Student: A phenylalanine on one strand of this target, a toxin from the Terrabacteria group, has three side chains of a nanobody gathered against it.

The target is: MIEIVVHEHALKHDLSSREIEYAWRNFVVQQHRASPDEDKILAIGFDQMHRPIQMVARDQGDRVLIYHAMTPPSEKVLRELGMVRR

The starting nanobody is: EVQLVESGGGLVQAGGSLRLSCAASGFTVSDFWMYWYRQAPGKQRVVVASILFDGRTFYSNSVKGRFTISRDNAKNTVYLQMNSLKPEDTAVYYCARLISFTVQNAIHWGQGTQVTVSS

Modelled complex:
């Protein structure tokens, strides 16, 4: 089991560490970003209130460091994930 | 009128398999992000598997390698093939459609189908 760490910077959008960790474990998409940011994981998961939470984490091998979280997901992130219809 | 109707649940022994079906009406399943979630007694709902409109699939760690989400666009139906079932997989399974990425009311879901795995 990989350790999940929530960085203080991820808390700036009125989301708690507990909500963010829950959404990370209840993801509906997680993928590594494209070059040059392959060490970063972009994800969307649902919190306990079924809100979609956008998250960015640094993959550190034996742990993930979540340093960004917000709701709702931005249009930019949705396009990157292929979630916006064309 | 949007409807999602789950079927295929039942009682099965550990190690067994079930295939759940989610028949959709009022919308086209390939136009939306579809997923399965489950809720065990006294527990919160958890996402089990998702299929994006471009066909990519994602799974929770607890089911990865055992469960497969798929869809049949001709039948407008989403499936969950569940193999190597364990007693901890016992839950009501719900099919869901993501409507919007806004903060509220993003999800439509059906009434669910009970899966019970005996040891």
């Amino acid at each position: 089991m990989i350790e999940i760490v929530v960085h203080e910077h991820a808390l700036k959008h009125d989301l708690s560490s507990r909500e963010i960790e829950y959404a990370w474990r209840n993801f509906v998409v997680q993928q590594h970003r494209a070059s040059p940011d392959e060490d970063k994981i972009l994800a969307i998961g649902f919190d306990q209130m079924h809100r979609p939470i956008q998250m960015v984490a640094r993959d550190q091998g034996d742990r993930v460091l979540i340093y960004h979280a917000m709701t709702p997901p931005s249009e930019k992130v949705l396009r990157e994930l292929g979630m916006v219809r064309r | 009128e949007v409807q999602l109707v789950e079927s295929g649940g039942g009682l099965v022994q550990a190690g067994g398999s079930l295939r759940l079906s989610c028949a959709a009406s009022g919308f086209t399943v390939s136009d939306f992000w579809m997923y399965w979630y489950r809720q065990a007694p006294g527990k919160q709902r958890v996402v089990v598997a998702s299929i994006l409109f471009d066909g990519r699939t994602f799974y929770s760690n607890s089911v990865k390698g055992r469960f497969t989400i798929s869809r049949d666009n001709a039948k407008n139906t989403v499936y969950l093939q569940m193999n190597s079932l364990k007693p901890e997989d016992t839950a009501v399974y719900y099919c869901a459609r993501l409507i919007s990425f806004t903060v509220q009311n993003a999800i439509h879901w059906g009434q669910g189908t009970q899966v019970t795995v005996s040891s």

How do they meet?

Tutor: The structures and all effects on binding are computed, not measured. With each chain numbered sequentially, that phenylalanine is target F46, touched by binder Y35, L98 and I107. The binder's CDR2 lies along target V28 to Q31, and its CDR1 reaches M83 and R85 in the target's tail. Each mutant is built on the template, meaning the best design so far.

Student: What do the binder mutations Y59->M and I107->F do?

Tutor: They give a poorer predicted binder than the start. In CDR2, Y59 only grazes target F27, while I107 in CDR3 rests against target F46. A ring at 107 may crowd F46, but the mutant has no reliable pose, and either mutation could be responsible.

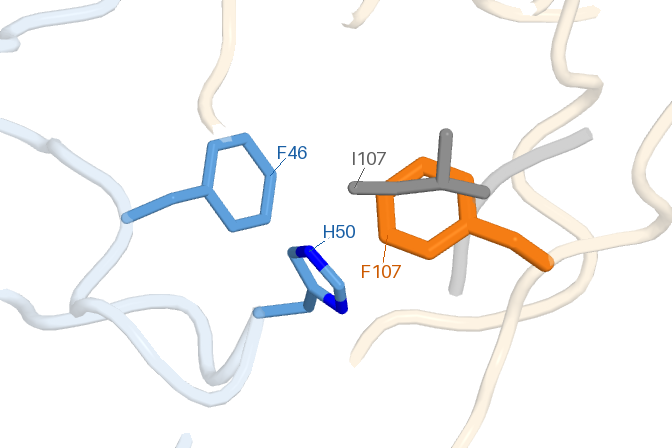
I107->F beside target F46 and H50, with the old side chain gray, the new one orange and the target blue. Each close-up shows one of several predicted models, with close polar atoms joined by dashes; the text counts only contacts that most of the models share.

Student: And F58->N with Q104->P?

Tutor: This too is a poorer predicted binder. F58 in CDR2 covers target F27, V28 and V29, whereas Q104 in CDR3 has no lasting contact. The new contacts are uncertain. A small amide probably covers that hydrophobic stretch less well, though proline could also distort CDR3.

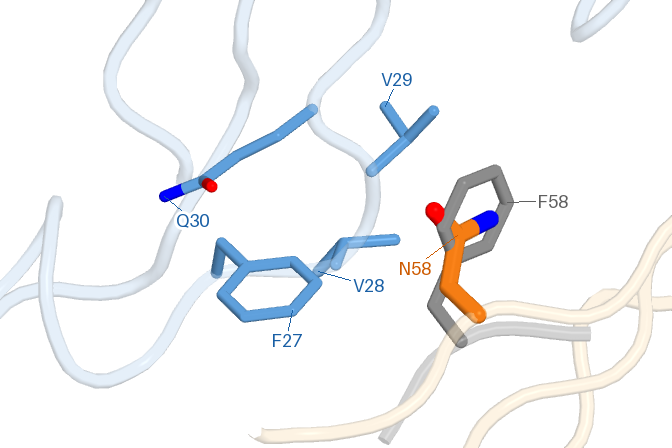
F58->N beside target F27, V28, V29 and Q30.

Student: What about F53->L alone?

Tutor: It is a better predicted binder and becomes the template. In CDR2, F53 lies against target M83 and R85, which leucine only brushes. Elsewhere, binder Q44 shifts from target Q48 to Y22, V47 replaces V46 in packing against target N26, and F58 leaves target F27. These contacts don't clearly explain the gain.

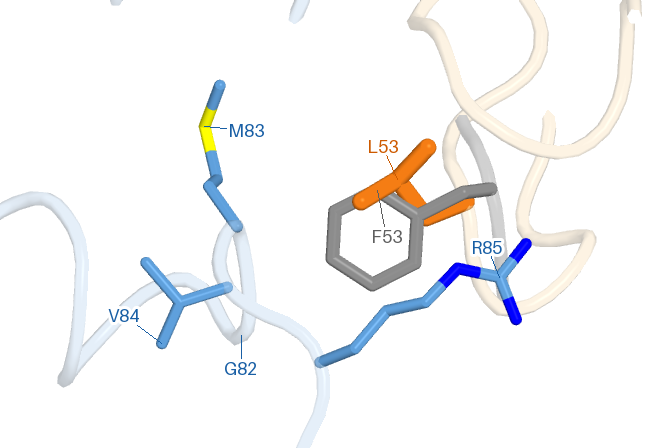
F53->L beside target G82, M83, V84 and R85.

Student: Suppose we combine S50->T, F58->Y and F101->I.

Tutor: The result is a far poorer predicted binder, with no dependable placement. In the template, S50 in CDR2 hydrogen-bonds to the backbone of target V28, F58 meets target V29 and Q30, and F101 in CDR3 sits against target L78 and M83. The mutations look mild, but they reshape three contact points, and their effects can't be separated.

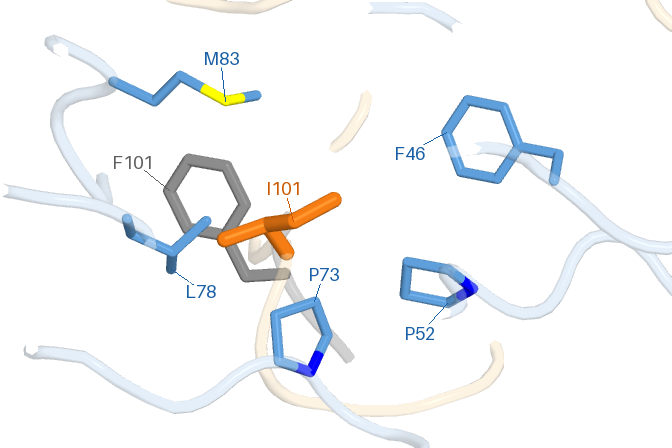
F101->I among target F46, P52, P73, L78 and M83.

Student: How about S50->R with F58->H?

Tutor: That pair also makes a far poorer predicted binder. Its pose is unresolved, but arginine is probably too long for serine's place against target V28, and histidine offers target V29 a more polar ring.

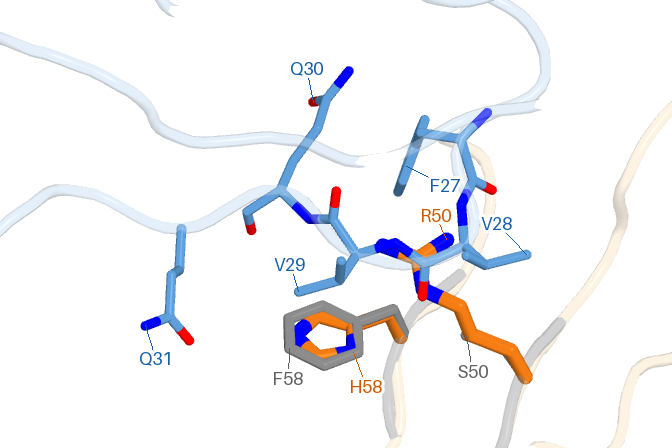
S50->R and F58->H, laid onto the template's pose, beside target F27 to Q31.

Student: What happens with L52->F and R56->D?

Tutor: The mutant is a far poorer predicted binder and can't be placed with confidence. Both positions are in CDR2. L52 lightly touches target V28 and V29, while R56 hydrogen-bonds to target Q31 and the backbone of L81. Aspartate is short and can't donate such bonds, though added bulk at 52 may also matter.

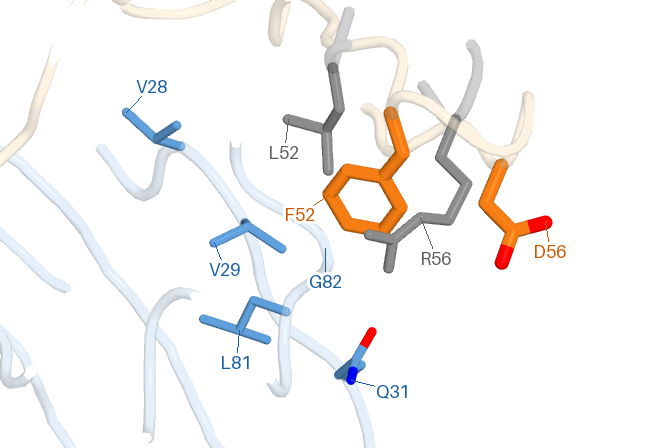
L52->F and R56->D near target V28, V29, Q31 and L81.

Student: And R56->K, which keeps the charge?

Tutor: Lysine gives a far poorer predicted binder, and here the mutation stands alone. Arginine's broad guanidinium group can bridge target Q31 and L81. The lysine mutant has no settled pose, which suggests that charge can't substitute for that hydrogen-bonding geometry.

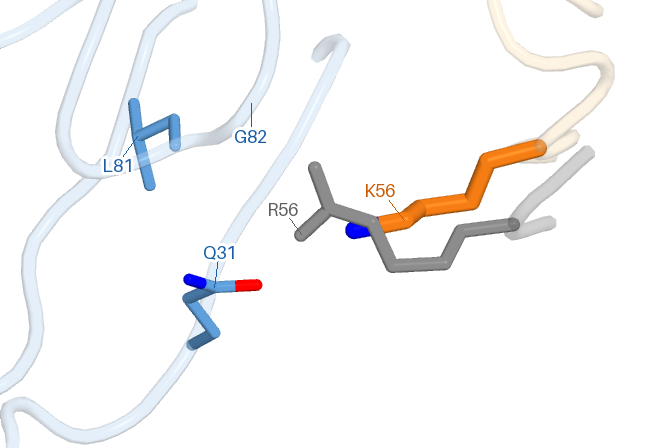
R56->K beside target Q31, L81 and G82.

Student: What does F58->W do?

Tutor: By itself it makes a far poorer predicted binder. Phenylalanine fits against target V29 and Q30, while tryptophan yields no trustworthy contacts. Being aromatic is apparently not enough, and the ring's size and shape seem to count.

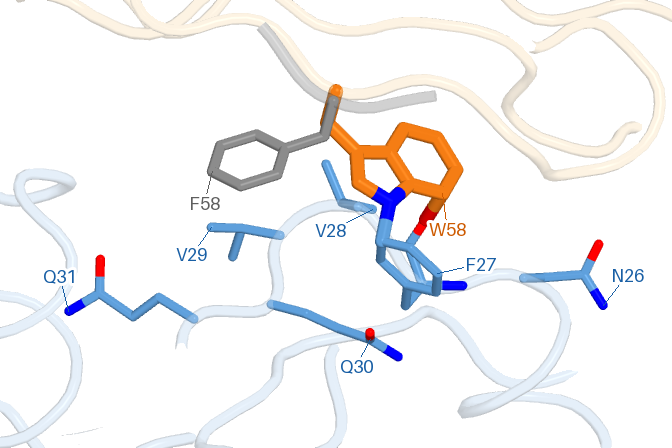
F58->W beside target N26 to Q31.

Student: What of F58->R, Y59->L and A106->D together?

Tutor: They produce a far poorer predicted binder whose position is uncertain. Y59 hardly reaches target F27, and A106 in CDR3 has no regular partner. Losing the F58 ring from target V29 and Q30 is therefore a plausible cause, though it isn't isolated.

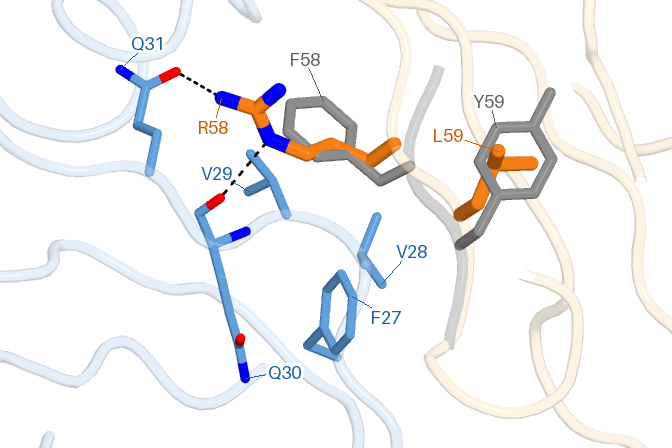
F58->R and Y59->L beside target F27 to Q31.

Student: How does R56->N fare?

Tutor: It is a far poorer predicted binder, again without a clear pose. Asparagine can donate hydrogen bonds, but it is probably too short to span target Q31 and L81 as arginine does.

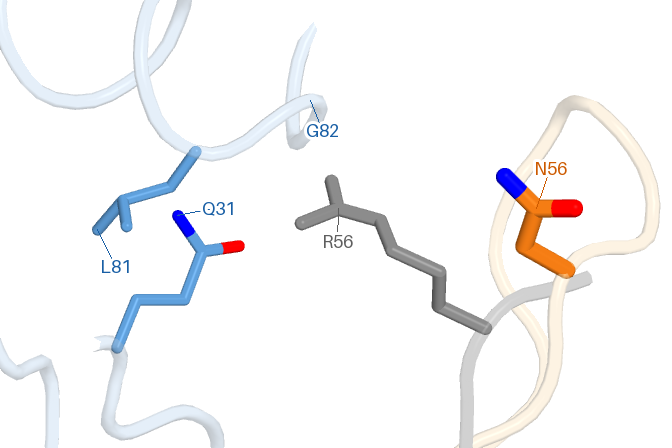
R56->N beside target Q31, L81 and G82.

Student: And F58->L, L98->V and A106->L?

Tutor: Compared with the template, that is a far poorer predicted binder. The mutations shrink the side chain against target V29 and Q30, shorten a CDR3 contact with target F46, and enlarge a residue with no steady contact. Without a credible pose, the blame can't be divided.

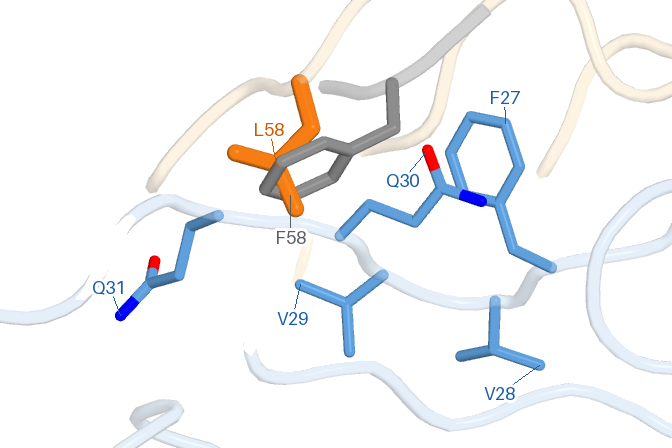
F58->L beside target F27 to Q31.

Student: What about F32->N with T102->V?

Tutor: This is a better predicted binder, so both mutations join L53 in the template. F32 in CDR1 has no stable contact, but asparagine there hydrogen-bonds to target R85. Position 102 in CDR3 skims target P72 before and after, and binder F58 regains target F27. The new bond may explain the gain, but neither mutation is tested alone.

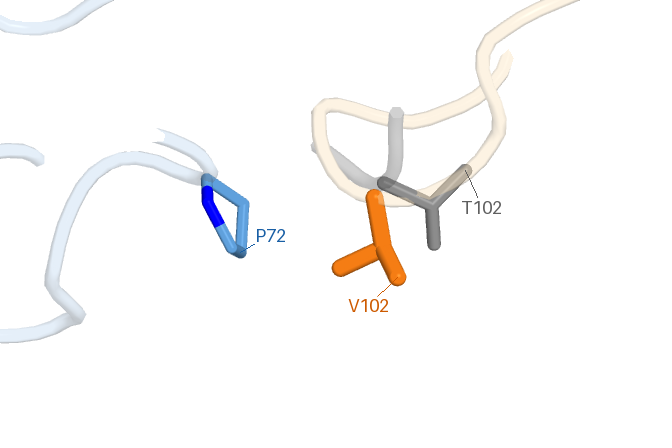
T102->V beside target P72.

Student: What comes of R56->Q and Q104->V?

Tutor: A far poorer predicted binder, with no convincing pose. In this template Q104 leans on target R51, so both mutations alter contacts. Losing arginine's bonds to target Q31 and L81 would fit the other mutants at 56.

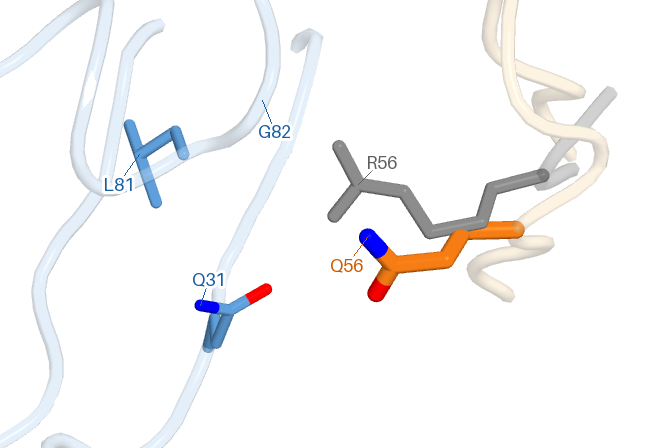
R56->Q beside target Q31, L81 and G82.

Student: And L53->I, L98->V and Q104->S?

Tutor: Together they make a better predicted binder, and all are carried forward. L53 brushes target V84 and R85, and isoleucine only R85. V98 keeps the contact with target F46, S104 gives up target R51, and binder F101 now also reaches F46. Perhaps the smaller valine makes room for that ring, but no single mutation can take the credit. Notice that L98->V also appears in a losing mutant, so a group's outcome says little about each member.

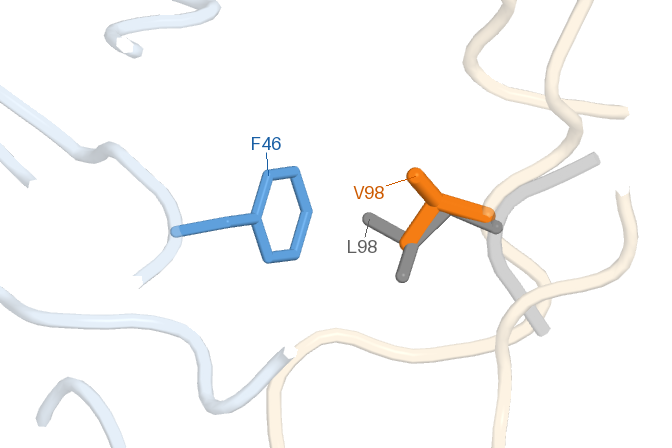
L98->V beside target F46.

Student: How do Y35->R, Y59->L and V98->Y compare?

Tutor: That mutant is a far poorer predicted binder, and its contacts are undetermined. Y35 in CDR1 lies against target V28 and F46, V98 also meets F46, and Y59 just grazes target F27. A charge and a bulky ring could each disrupt the hydrophobic cluster around F46.

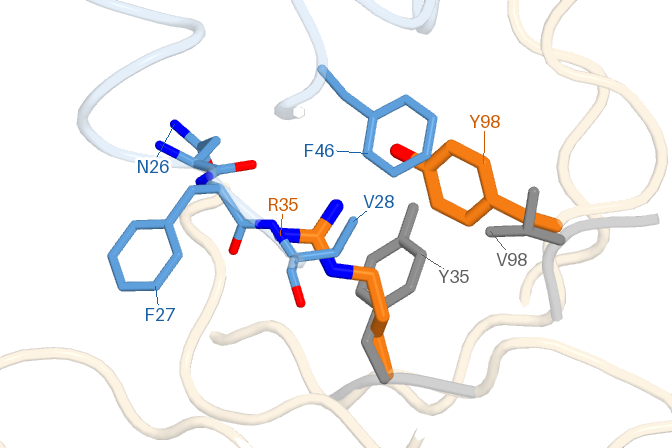
Y35->R and V98->Y, laid onto the template's pose, near target N26, F27, V28 and F46.

Student: What about W33->L and L52->Y?

Tutor: They yield a far poorer predicted binder with no firm placement. In the template, W33 in CDR1 covers target M83 and V84, and L52 touches target V29 and M83. Shrinking one and enlarging the other may spoil the fit around that methionine.

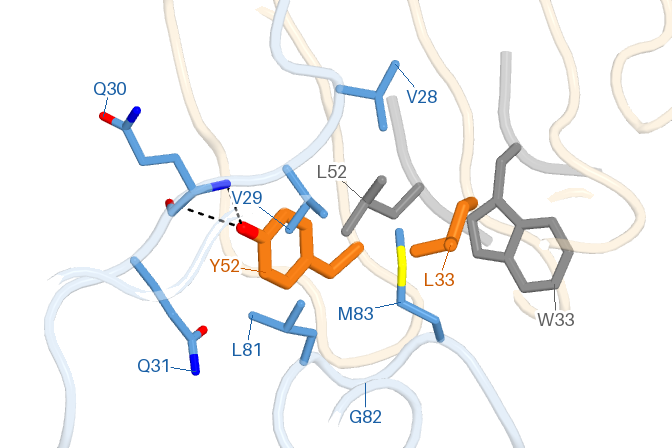
W33->L and L52->Y near target V28 to Q31 and L81 to M83.

Student: And Y35->F?

Tutor: Removing the hydroxyl gives a poorer predicted binder. The ring still meets target V28 and F46. Elsewhere, binder F101 gains target P52, but R45 loses its hydrogen bond to target H50 and S50 its packing against V28. The cost may be indirect, since the contacts at 35 don't explain it.

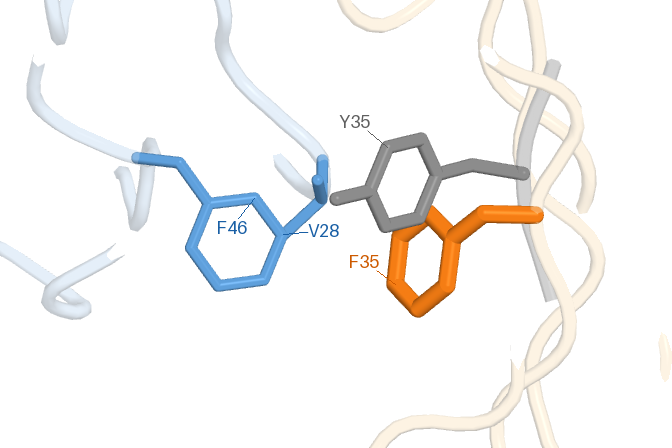
Y35->F beside target V28 and F46.

Student: What do S50->F and L52->Y do?

Tutor: They make a far poorer predicted binder, lacking a reliable pose. S50 sits close enough to bond to the backbone of target V28, with L52 nearby against target V29 and M83. Two large rings probably don't fit there.

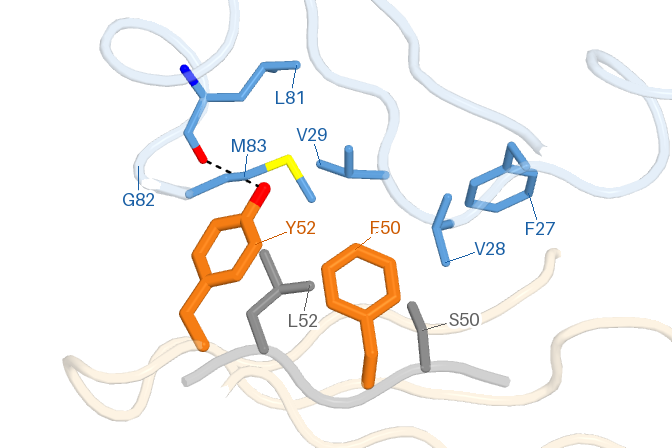
S50->F and L52->Y near target F27 to V29 and L81 to M83.

Student: Which design is best overall?

Tutor: The one carrying F32->N, F53->I, L98->V, T102->V and Q104->S. It is a far better predicted binder than the start, with a confidently modelled interface.

Its sequence is: EVQLVESGGGLVQAGGSLRLSCAASGFTVSDNWMYWYRQAPGKQRVVVASILIDGRTFYSNSVKGRFTISRDNAKNTVYLQMNSLKPEDTAVYYCARVISFVVSNAIHWGQGTQVTVSS

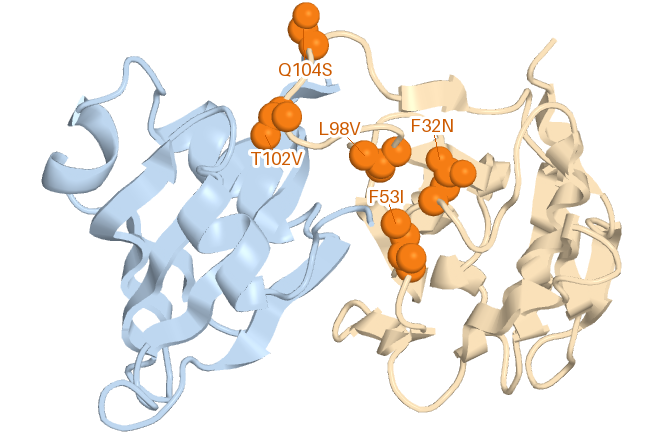
The whole final complex, with the target pale blue, the binder pale orange and side chains that differ from the start as orange spheres.

Student: So what does this target want from a binder?

Tutor: The predictions favor arginine at binder position 56, bridging target Q31 and L81, and phenylalanine at 58, along target F27 to Q30. They prefer tyrosine to phenylalanine at 35, and an aliphatic side chain to phenylalanine at 53. Single mutations support each of these choices.

Less directly, they favor a small serine at 50 against the backbone of target V28, hydrophobic V98, F101 and I107 around target F46, and W33 and L52 around target M83. The binder's framework adds hydrogen bonds to target N26 and H50. The gains come with mutations mostly at the rim of the interface. The predictions argue against adding bulk at 50 or 52, putting charge beside target F46, and replacing R56 or F58, even with a close chemical relative.